Minibinder design against a Pseudobdellovibrionaceae (2Fe-2S) ferredoxin domain-containing protein

Target sequence: MLKNYNPKFTKGSLFICTKCGKDFSDPKPERAEKLKSDLRSDLKEIDAHKKIRVMTSGCLGLCQKDEQTFAYYPNYGEMEMLSTSDDFKTAKSDILTYIKTKL

Starting binder sequence: SKEAMKARFAEFFSSIPIEELSPEDARVLRMMIEALEVIPVDDEDPNMDEEDLVDAIADKLLHYVMDQGLRSPSAIRRFMNFINAFEHYLDHN

In silico complex, binder last:
């Protein structure tokens, strides 16, 4: 029987689509992994790495030309699906800003 | 090691009485167990701690499950519920 326990990541999980970067006009097949790594590091610096789990995912079904899609699944409540720029710095900044609104 | 962590996942998920789960939970759990049998064992990073190992395996499980078509918000939430249950198991075992 599956029991309901307090999650280790207290706010939720954020998923960065790996398909988006592969399909950019200038393909970046490792974009999602680089975003994940950098964002996890940024969260550790502000002591938030145990609040939001950052992962990569397969296709989220919201493919837009030259946009980076991500989804946030809060521990409680409805998920949100969002997109940001194909530019690495812009995407990282937008996702981090978004994450900070959920802390 | 990643191989040792993968074995811990398999042991825990196989211990769950799948007959007692809802059909939706059972479908996700079966896929997660199947994923553990087929995902590759990558070269180890000797500096990975336990949380890093869990995340590395969970990332691979999620990719497999989604590639097999379990992409709905409900399926992903069920997947994460199993990951949370496993992490609780690790803390107490």
């Amino acid at each position: 029987m599956l029991k309901n326990y307090n999650p280790k990541f207290t706010k939720g999980s954020l998923f960065i689509c790996t398909k988006c970067g592969k399909d950019f006009s200038d393909p970046k097949p490792e974009r999602a992994e680089k975003l994940k790594s950098d964002l996890r590091s940024d969260l550790k610096e502000i002591d938030a790495h145990k609040k939001i789990r950052v992962m990569t995912s397969g296709c989220l079904g919201l493919c837009q030309k030259d946009e980076q899609t991500f989804a946030y699944y809060p521990n409680y409540g409805e998920m949100e699906m969002l997109s940001t720029s194909d530019d690495f710095k812009t995407a990282k900044s937008d996702i981090l800003t978004y994450i900070k609104t959920k802390l | 090691s990643k191989e040792a962590m993968k074995a811990r996942f398999a042991e825990f998920f196989s211990s769950i009485p799948i007959e007692e789960l809802s059909p939706e939970d059972a479908r996700v759990l079966r896929m997660m167990i199947e994923a553990l049998e087929v995902i590759p064992v990558d070269d180890e990073d000797p500096n990975m701690d336990e949380e890093d190992l869990v995340d590395a395996i969970a990332d691979k499980l999620l990719h497999y499950v989604m590639d097999q078509g379990l992409r709905s918000p409900s399926a992903i939430r069920r997947f994460m519920n199993f990951i949370n249950a496993f992490e609780h198991y690790l803390d107490h075992n």

All structures and binding effects described here are predicted by computation, and none is an experimental finding.

1. D55N + M80Q + E87W, made on the starting binder, is a far poorer predicted binder and has no reliable pose. In the parent, D55 on helix 3 forms salt bridges with target R40 and R53. On helix 4, M80 packs against target F15, R53 and M55, and E87 pairs with R53 while resting on K8. The mutant removes acids from beside basic residues and puts an amide on a largely hydrophobic patch. Either could be costly, but the effects cannot be separated.

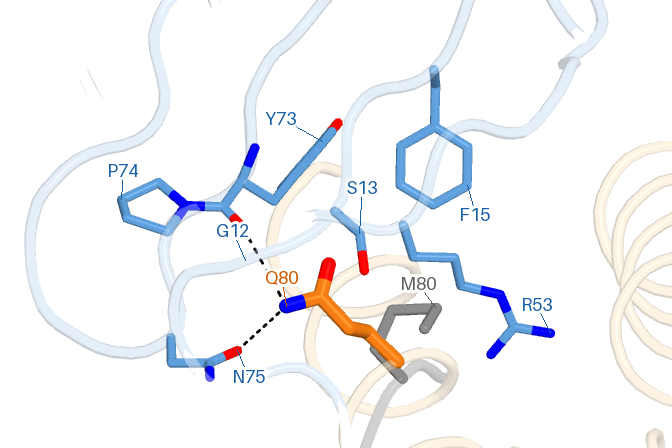
Binder change M80Q near target F15, R53 and Y73, with the old side chain in gray, the new one in orange and target residues in blue. Here and below, any dashes link polar atoms that lie close in one sampled model; the text follows the consensus of the predictions, so the two can differ.

2. A58W + R71Y + H88L is predicted to destabilize the complex. In the parent, A58 on helix 3 only grazes target M55, the loop residue R71 grazes target C59, and H88 on helix 4 packs against target Y5. The mutant cannot be placed with confidence, so its contacts are unknown. Tryptophan may need more room than the alanine site offers, though nothing singles out that change.

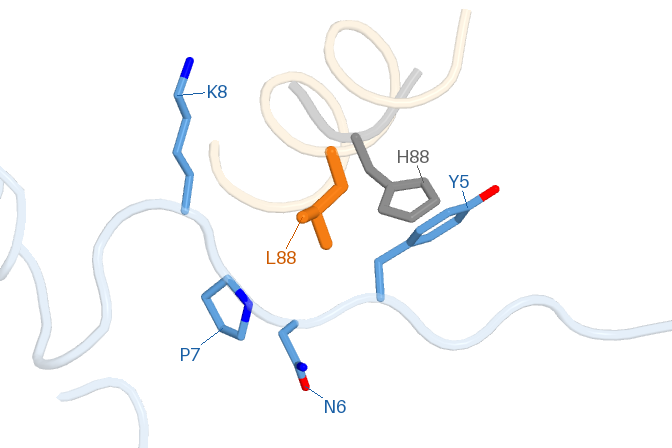
Binder change H88L beside target Y5, P7 and K8.

3. With D59N + M66R + P73L, the modelled interaction gets weaker and the pose becomes uncertain. The parent's D59 on helix 3 lies against target M55, between an attractive K36 and a repulsive E33. Binder M66 covers target S57 and G58, and P73 on helix 4 packs on target Y73 and M79. A charged arginine or the loss of the rigid proline might disturb these close fits. The effect of asparagine alone is unknown.

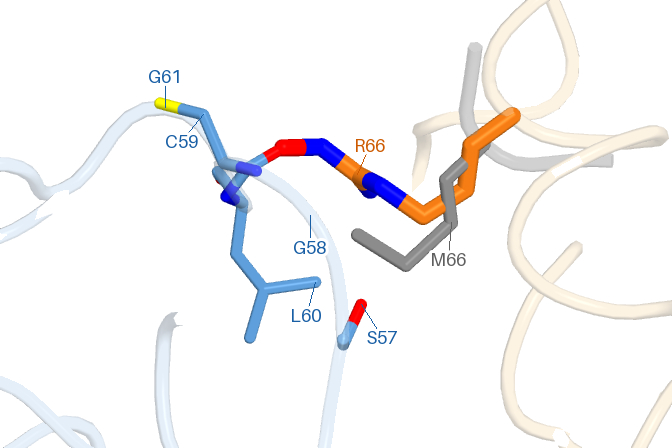
Binder change M66R beside target S57, G58 and C59.

4. H63Y + E87Y + H88W has a strongly negative predicted effect. The parent's H63 on helix 3 fits against target T18, T56 and S57, where a longer ring could be crowded. The other changes remove the salt bridge from binder E87 to target R53 and enlarge the ring beside target Y5. No dependable pose emerges to show which matters most.

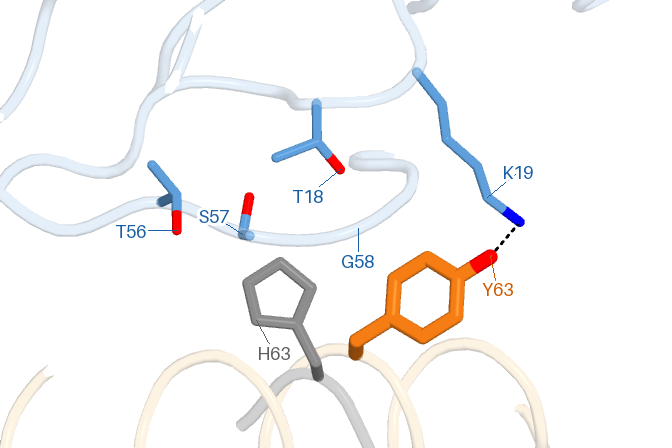
Binder change H63Y near target T18, T56 and S57.

5. H88W alone leaves the modelled interaction about the same. Tryptophan packs on target Y5 just as histidine does, so the site accepts a larger ring without rewarding it. This suggests that the loss in mutant 4 comes mainly from the changes at binder positions 63 and 87. The parent keeps H88.

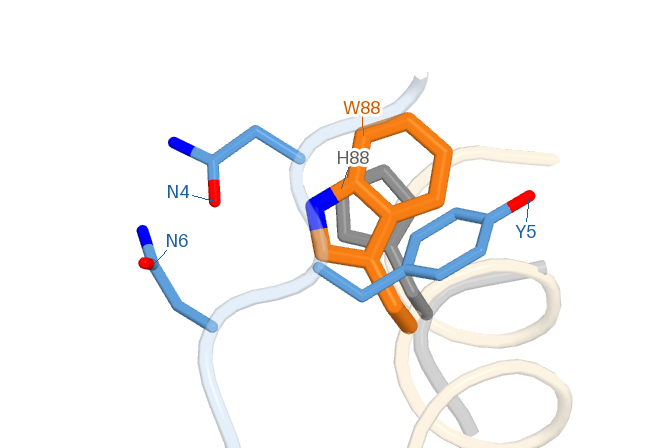
Binder change H88W beside target N4, Y5 and N6.

6. E51W + R77I + A85I is a poorer predicted binder, with no well-defined pose. In the parent, E51 on helix 3 pairs with target K50, and R77 on helix 4 donates hydrogen bonds to the backbone of target P74, N75 and G77. Binder A85 only brushes target L2. Tryptophan cannot form the salt bridge and an isoleucine side chain cannot donate hydrogen bonds, so the mutant probably gives up specific polar contacts for bulk that does not replace them.

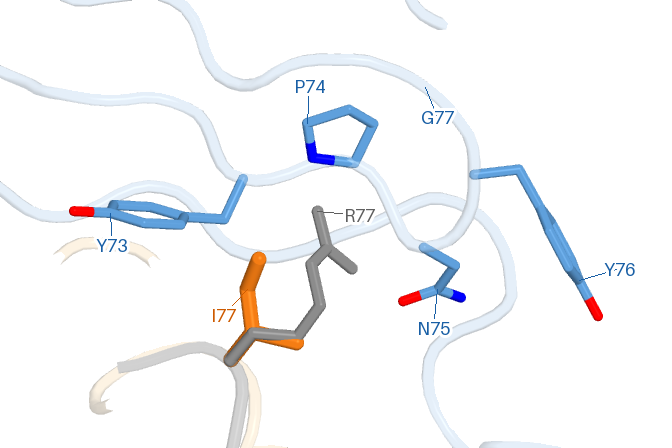
Binder change R77I near target P74, N75 and G77.

7. E87M is predicted to destabilize the complex severely, and this single change is enough to leave the pose unresolved. Methionine has the length to lie along target K8 as glutamate does, but no charge to pair with target R53. The carboxylate therefore seems to be what counts. Its removal could also account for the large losses in mutants 1 and 4.

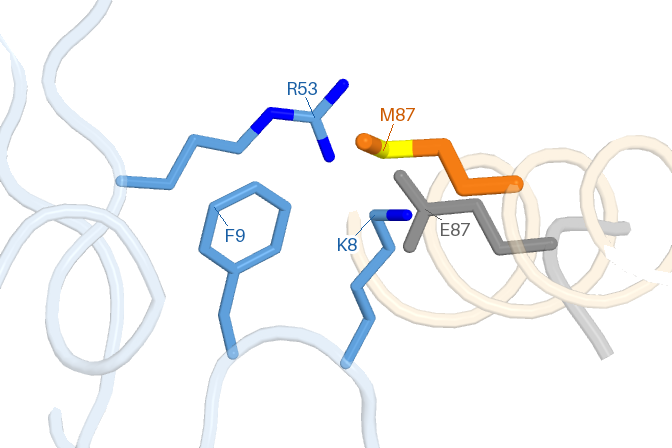
Binder change E87M near target K8, F9 and R53.

8. D91E makes essentially no difference to predicted binding. The parent's D91 on helix 4 forms a salt bridge with target K8, whereas the longer glutamate hardly reaches that residue. Binder E51 instead packs against K8 and pairs with it. The flexible lysine appears to swap one acid for another, which may explain the even result. The change is not kept.

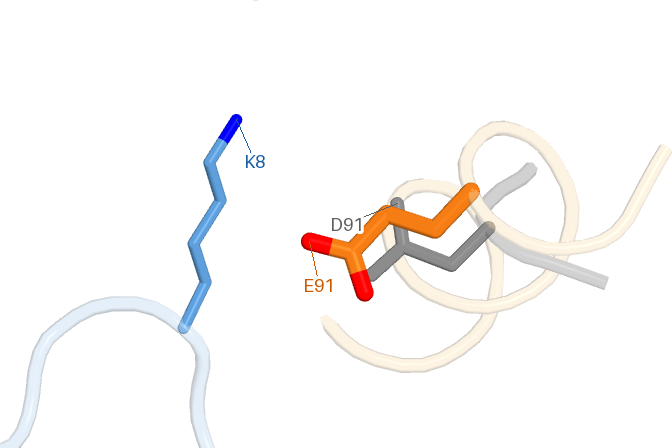
Binder change D91E with target K8.

9. The predicted effect of E51F + L62F + I76V is negative. The parent's L62 on helix 3 packs on target F15, M55 and S57, while I76 on helix 4 meets F15 and Y73. Enlarging one and trimming the other may spoil the fit around F15, and E51F also removes the acid that pairs with target K50. Without a trustworthy pose, these remain possibilities.

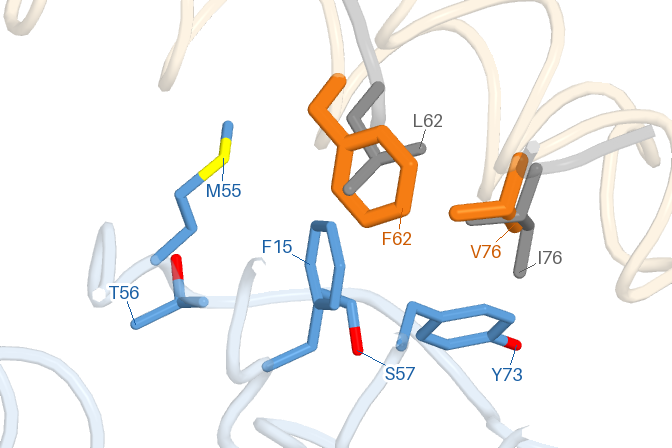
Binder changes L62F + I76V around target F15, M55, S57 and Y73.

10. Under E20A the modelled interaction gets weaker, and the binder has no confident placement. E20 sits in a binder loop and makes only a glancing contact with target M1. That contact does not explain the result.

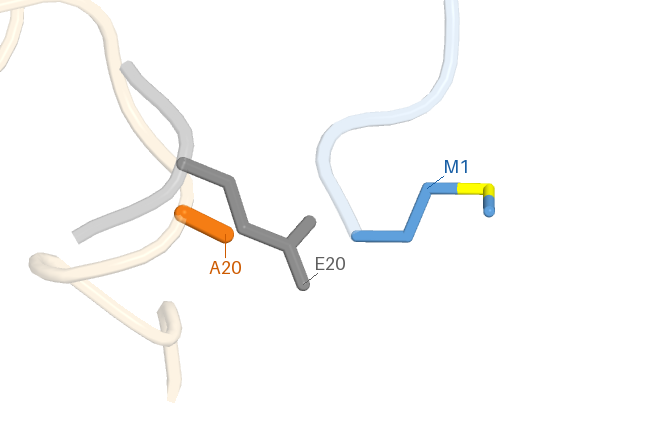
Binder change E20A with target M1.

11. E20I + M80L + N84H is a poorer predicted binder, again without a settled pose. On helix 4, branched leucine may not reproduce the fit of M80 against target F15, R53 and M55, and histidine is bulkier than the N84 that rests on target P7. However, replacing binder E20 is unfavorable by itself in mutant 10, so neither helix change can be blamed with confidence.

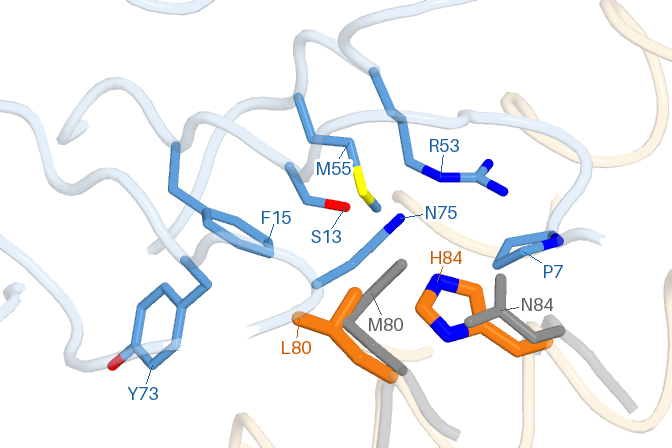
Binder changes M80L + N84H near target P7, F15, R53 and M55.

12. With D59Q, the modelled interaction gets much stronger. Aspartate pairs with target K36 but also holds a negative charge close to target E33. Glutamine gives up the salt bridge, keeps the packing on target M55, and hydrogen bonds to both the side chain and backbone of T56 on the target's strand. Elsewhere, binder N84 gains a hydrogen bond to target R53, while binder D55 loses its packing on R40 and its salt bridge to R53. The gain likely comes from relieving repulsion with an amide long enough to reach T56. Asparagine, present in mutant 3, is shorter, but the accompanying changes there prevent a fair comparison. This mutant becomes the parent.

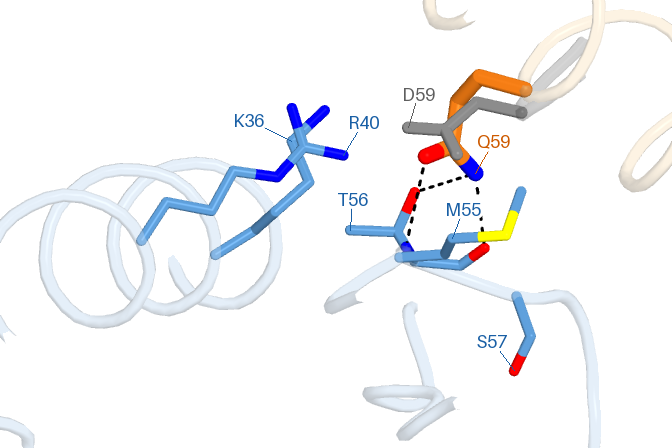
Binder change D59Q near target K36, M55 and T56.

13. L21G + L62I + I76V is predicted to destabilize the complex relative to the new parent. Glycine loses the faint contact between the binder's loop and target L2. I62 still touches target F15 but no longer M55 or S57, while V76 retains both F15 and Y73. Binder H63 gains a hydrogen bond to the backbone of target G58, and binder R71 picks up L60 and Y73. Against this, binder M66 leaves G58, P73 leaves Y73, and N84 loses its bond to R53. Poorer packing by the beta-branched I62 is a plausible cause, although it is not tested alone.

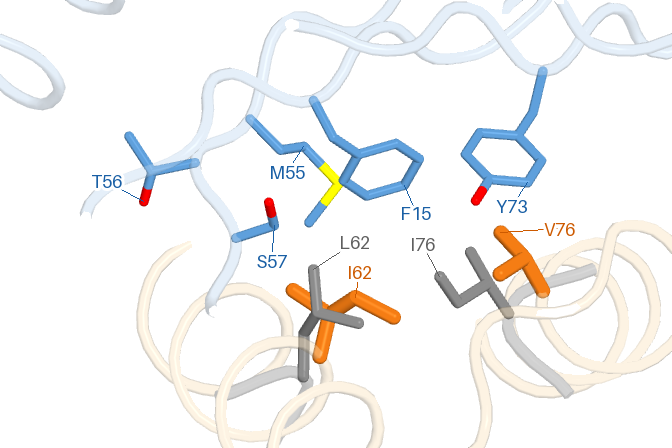
Binder changes L62I + I76V around target F15, M55, S57 and Y73.

14. R71Y has a negative predicted effect. Arginine and tyrosine at this binder loop position both make only marginal contact with target C59, so the contacts offer no explanation. The same change may contribute to the loss in mutant 2.

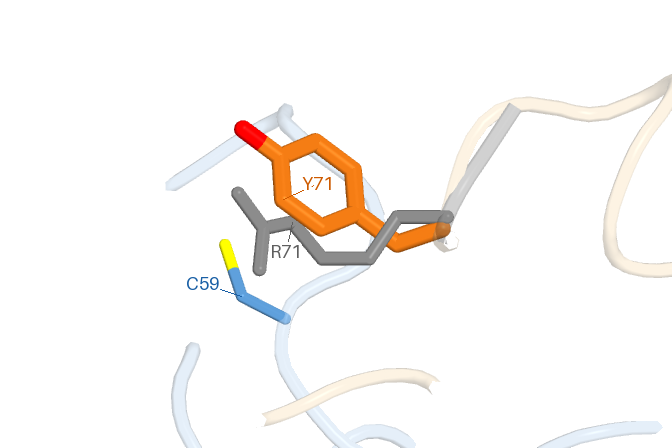
Binder change R71Y with target C59.

15. E51D + D55I + M66Q, all on helix 3, is predicted to stabilize the complex. In this parent E51 merely packs on target K8, whereas the shorter D51 forms salt bridges with K8 and K50 and packs on F9. I55 trades the aspartate's salt bridge with target R40 for packing on R40, R53 and M55, presumably using the nonpolar stems of the arginines. Q66 no longer packs on target S57, but stays against G58 and adds hydrogen bonds to the backbone of G58 and C59. Nearby binder acids also form new salt bridges to the target: D49 with K44, E50 with K8, and D52 with R40, which may make the charge at position 55 dispensable. The gain belongs to the changes as a group, and all are carried into the new parent.

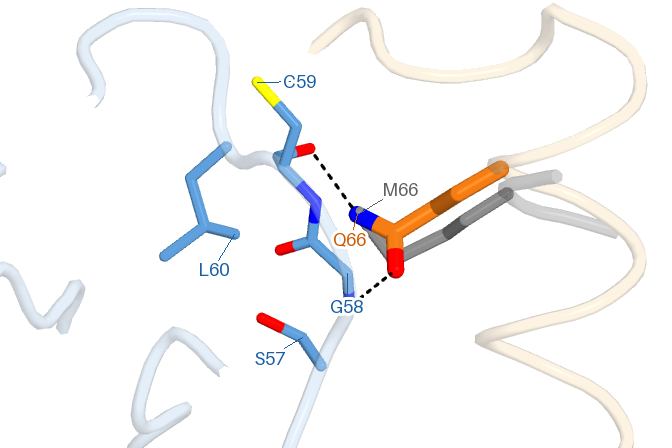
Binder change M66Q beside target S57, G58, C59 and L60.

16. Q59M is a poorer predicted binder. In the current parent, Q59 hydrogen bonds to target E33 and to the side chain and backbone of T56. Methionine keeps the packing on target M55 and T56 and adds K36, but makes none of those bonds. Binder D49 also loses target K44, and I55 loses M55. Since methionine is neutral and similar in size, the advantage of glutamine appears to depend on its amide as well as on the absence of a negative charge.

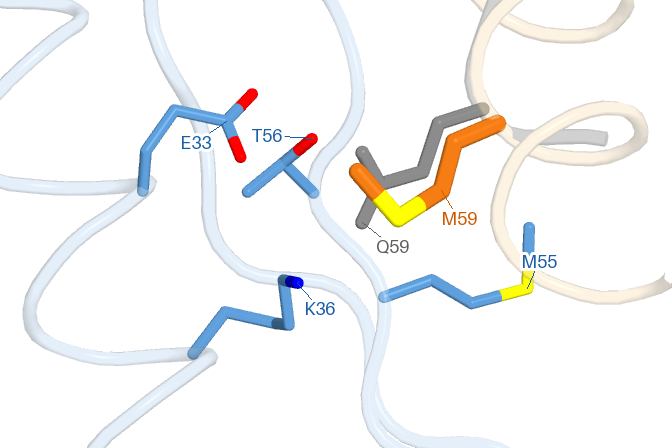
Binder change Q59M near target E33, K36, M55 and T56.

17. D51N makes the modelled interaction far weaker. Asparagine retains a hydrogen bond to target K8, but the salt bridges with K8 and K50 and the packing on F9 disappear. More distant contacts go too: binder D49 with target K44, I55 with M55, and A85 with Y5. The two side chains are nearly the same shape, which points to charge as the requirement. This also fits the losses in mutants 6 and 9, where aromatic residues occupy the position.

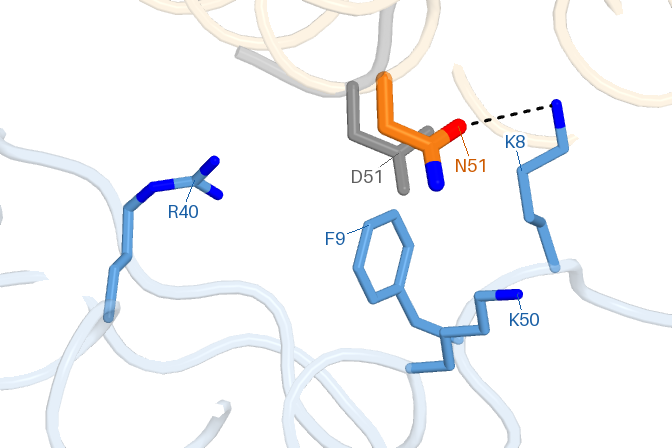
Binder change D51N near target K8, F9 and K50.

18. The predicted effect of R71Y + R77K + A85Y is negative. Y71 again only skims target C59. Y85 adds target L2 to the Y5 contact that alanine already makes. K77 keeps the positive charge but loses the hydrogen bonds to the backbone of target P74, N75 and G77, and is left brushing Y73. Lysine probably cannot replace the broad guanidinium group of arginine, but R71Y is unfavorable alone, so the cost of R77K is uncertain.

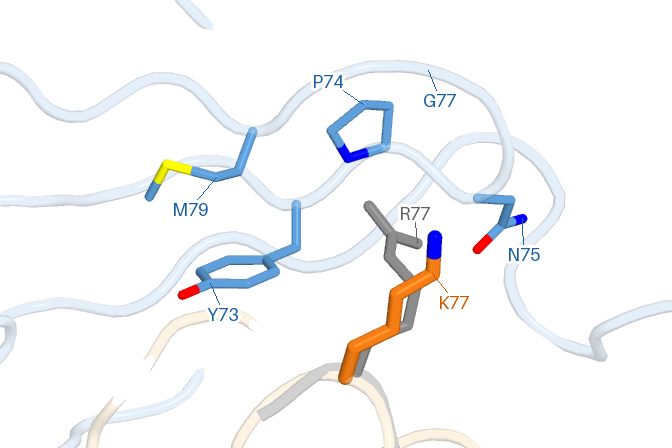
Binder change R77K near target Y73, P74, N75 and G77.

The best design is mutant 15, which carries E51D + D55I + D59Q + M66Q relative to the start. It is a far better predicted binder than the starting sequence, and its interface is modelled with confidence.

Final binder sequence: SKEAMKARFAEFFSSIPIEELSPEDARVLRMMIEALEVIPVDDEDPNMDEDDLVIAIAQKLLHYVQDQGLRSPSAIRRFMNFINAFEHYLDHN

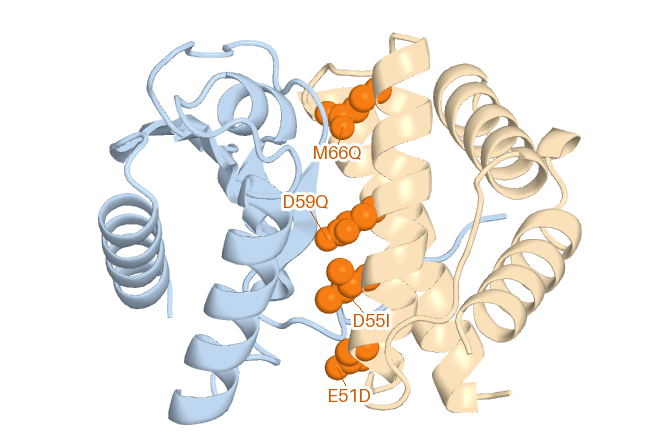
The whole final complex, with the target in pale blue, the binder in pale orange and the side chains that differ from the start as orange spheres.

Against this target, the predictions favor a hydrophobic center bordered by well-placed acids and hydrogen-bonding groups, carried mainly by binder helices 3 and 4. The clearest evidence comes from single changes. Binder position 51 needs an acid for target K8 and K50, position 87 needs an acid for R53, and position 59 does best with glutamine facing E33 and T56.

Other preferences rest on modelled contacts and combined changes. Binder I55, L62, P73, I76 and M80 cover the patch formed by target F15, M55, Y73 and M79, and H63 fits against T18, T56 and S57. Q66 and R77 bond to the target's backbone, N84 bonds to R53, and acids at 49, 50 and 52 meet K8, R40 and K44.

The predictions argue against neutralizing binder positions 51 or 87, placing aspartate or methionine at 59, and replacing E20 or R71 merely because they make little contact. Reshaping L62 or replacing R77 looks risky, though neither is tested alone. A larger ring at 88 or a longer acid at 91 brings no predicted benefit.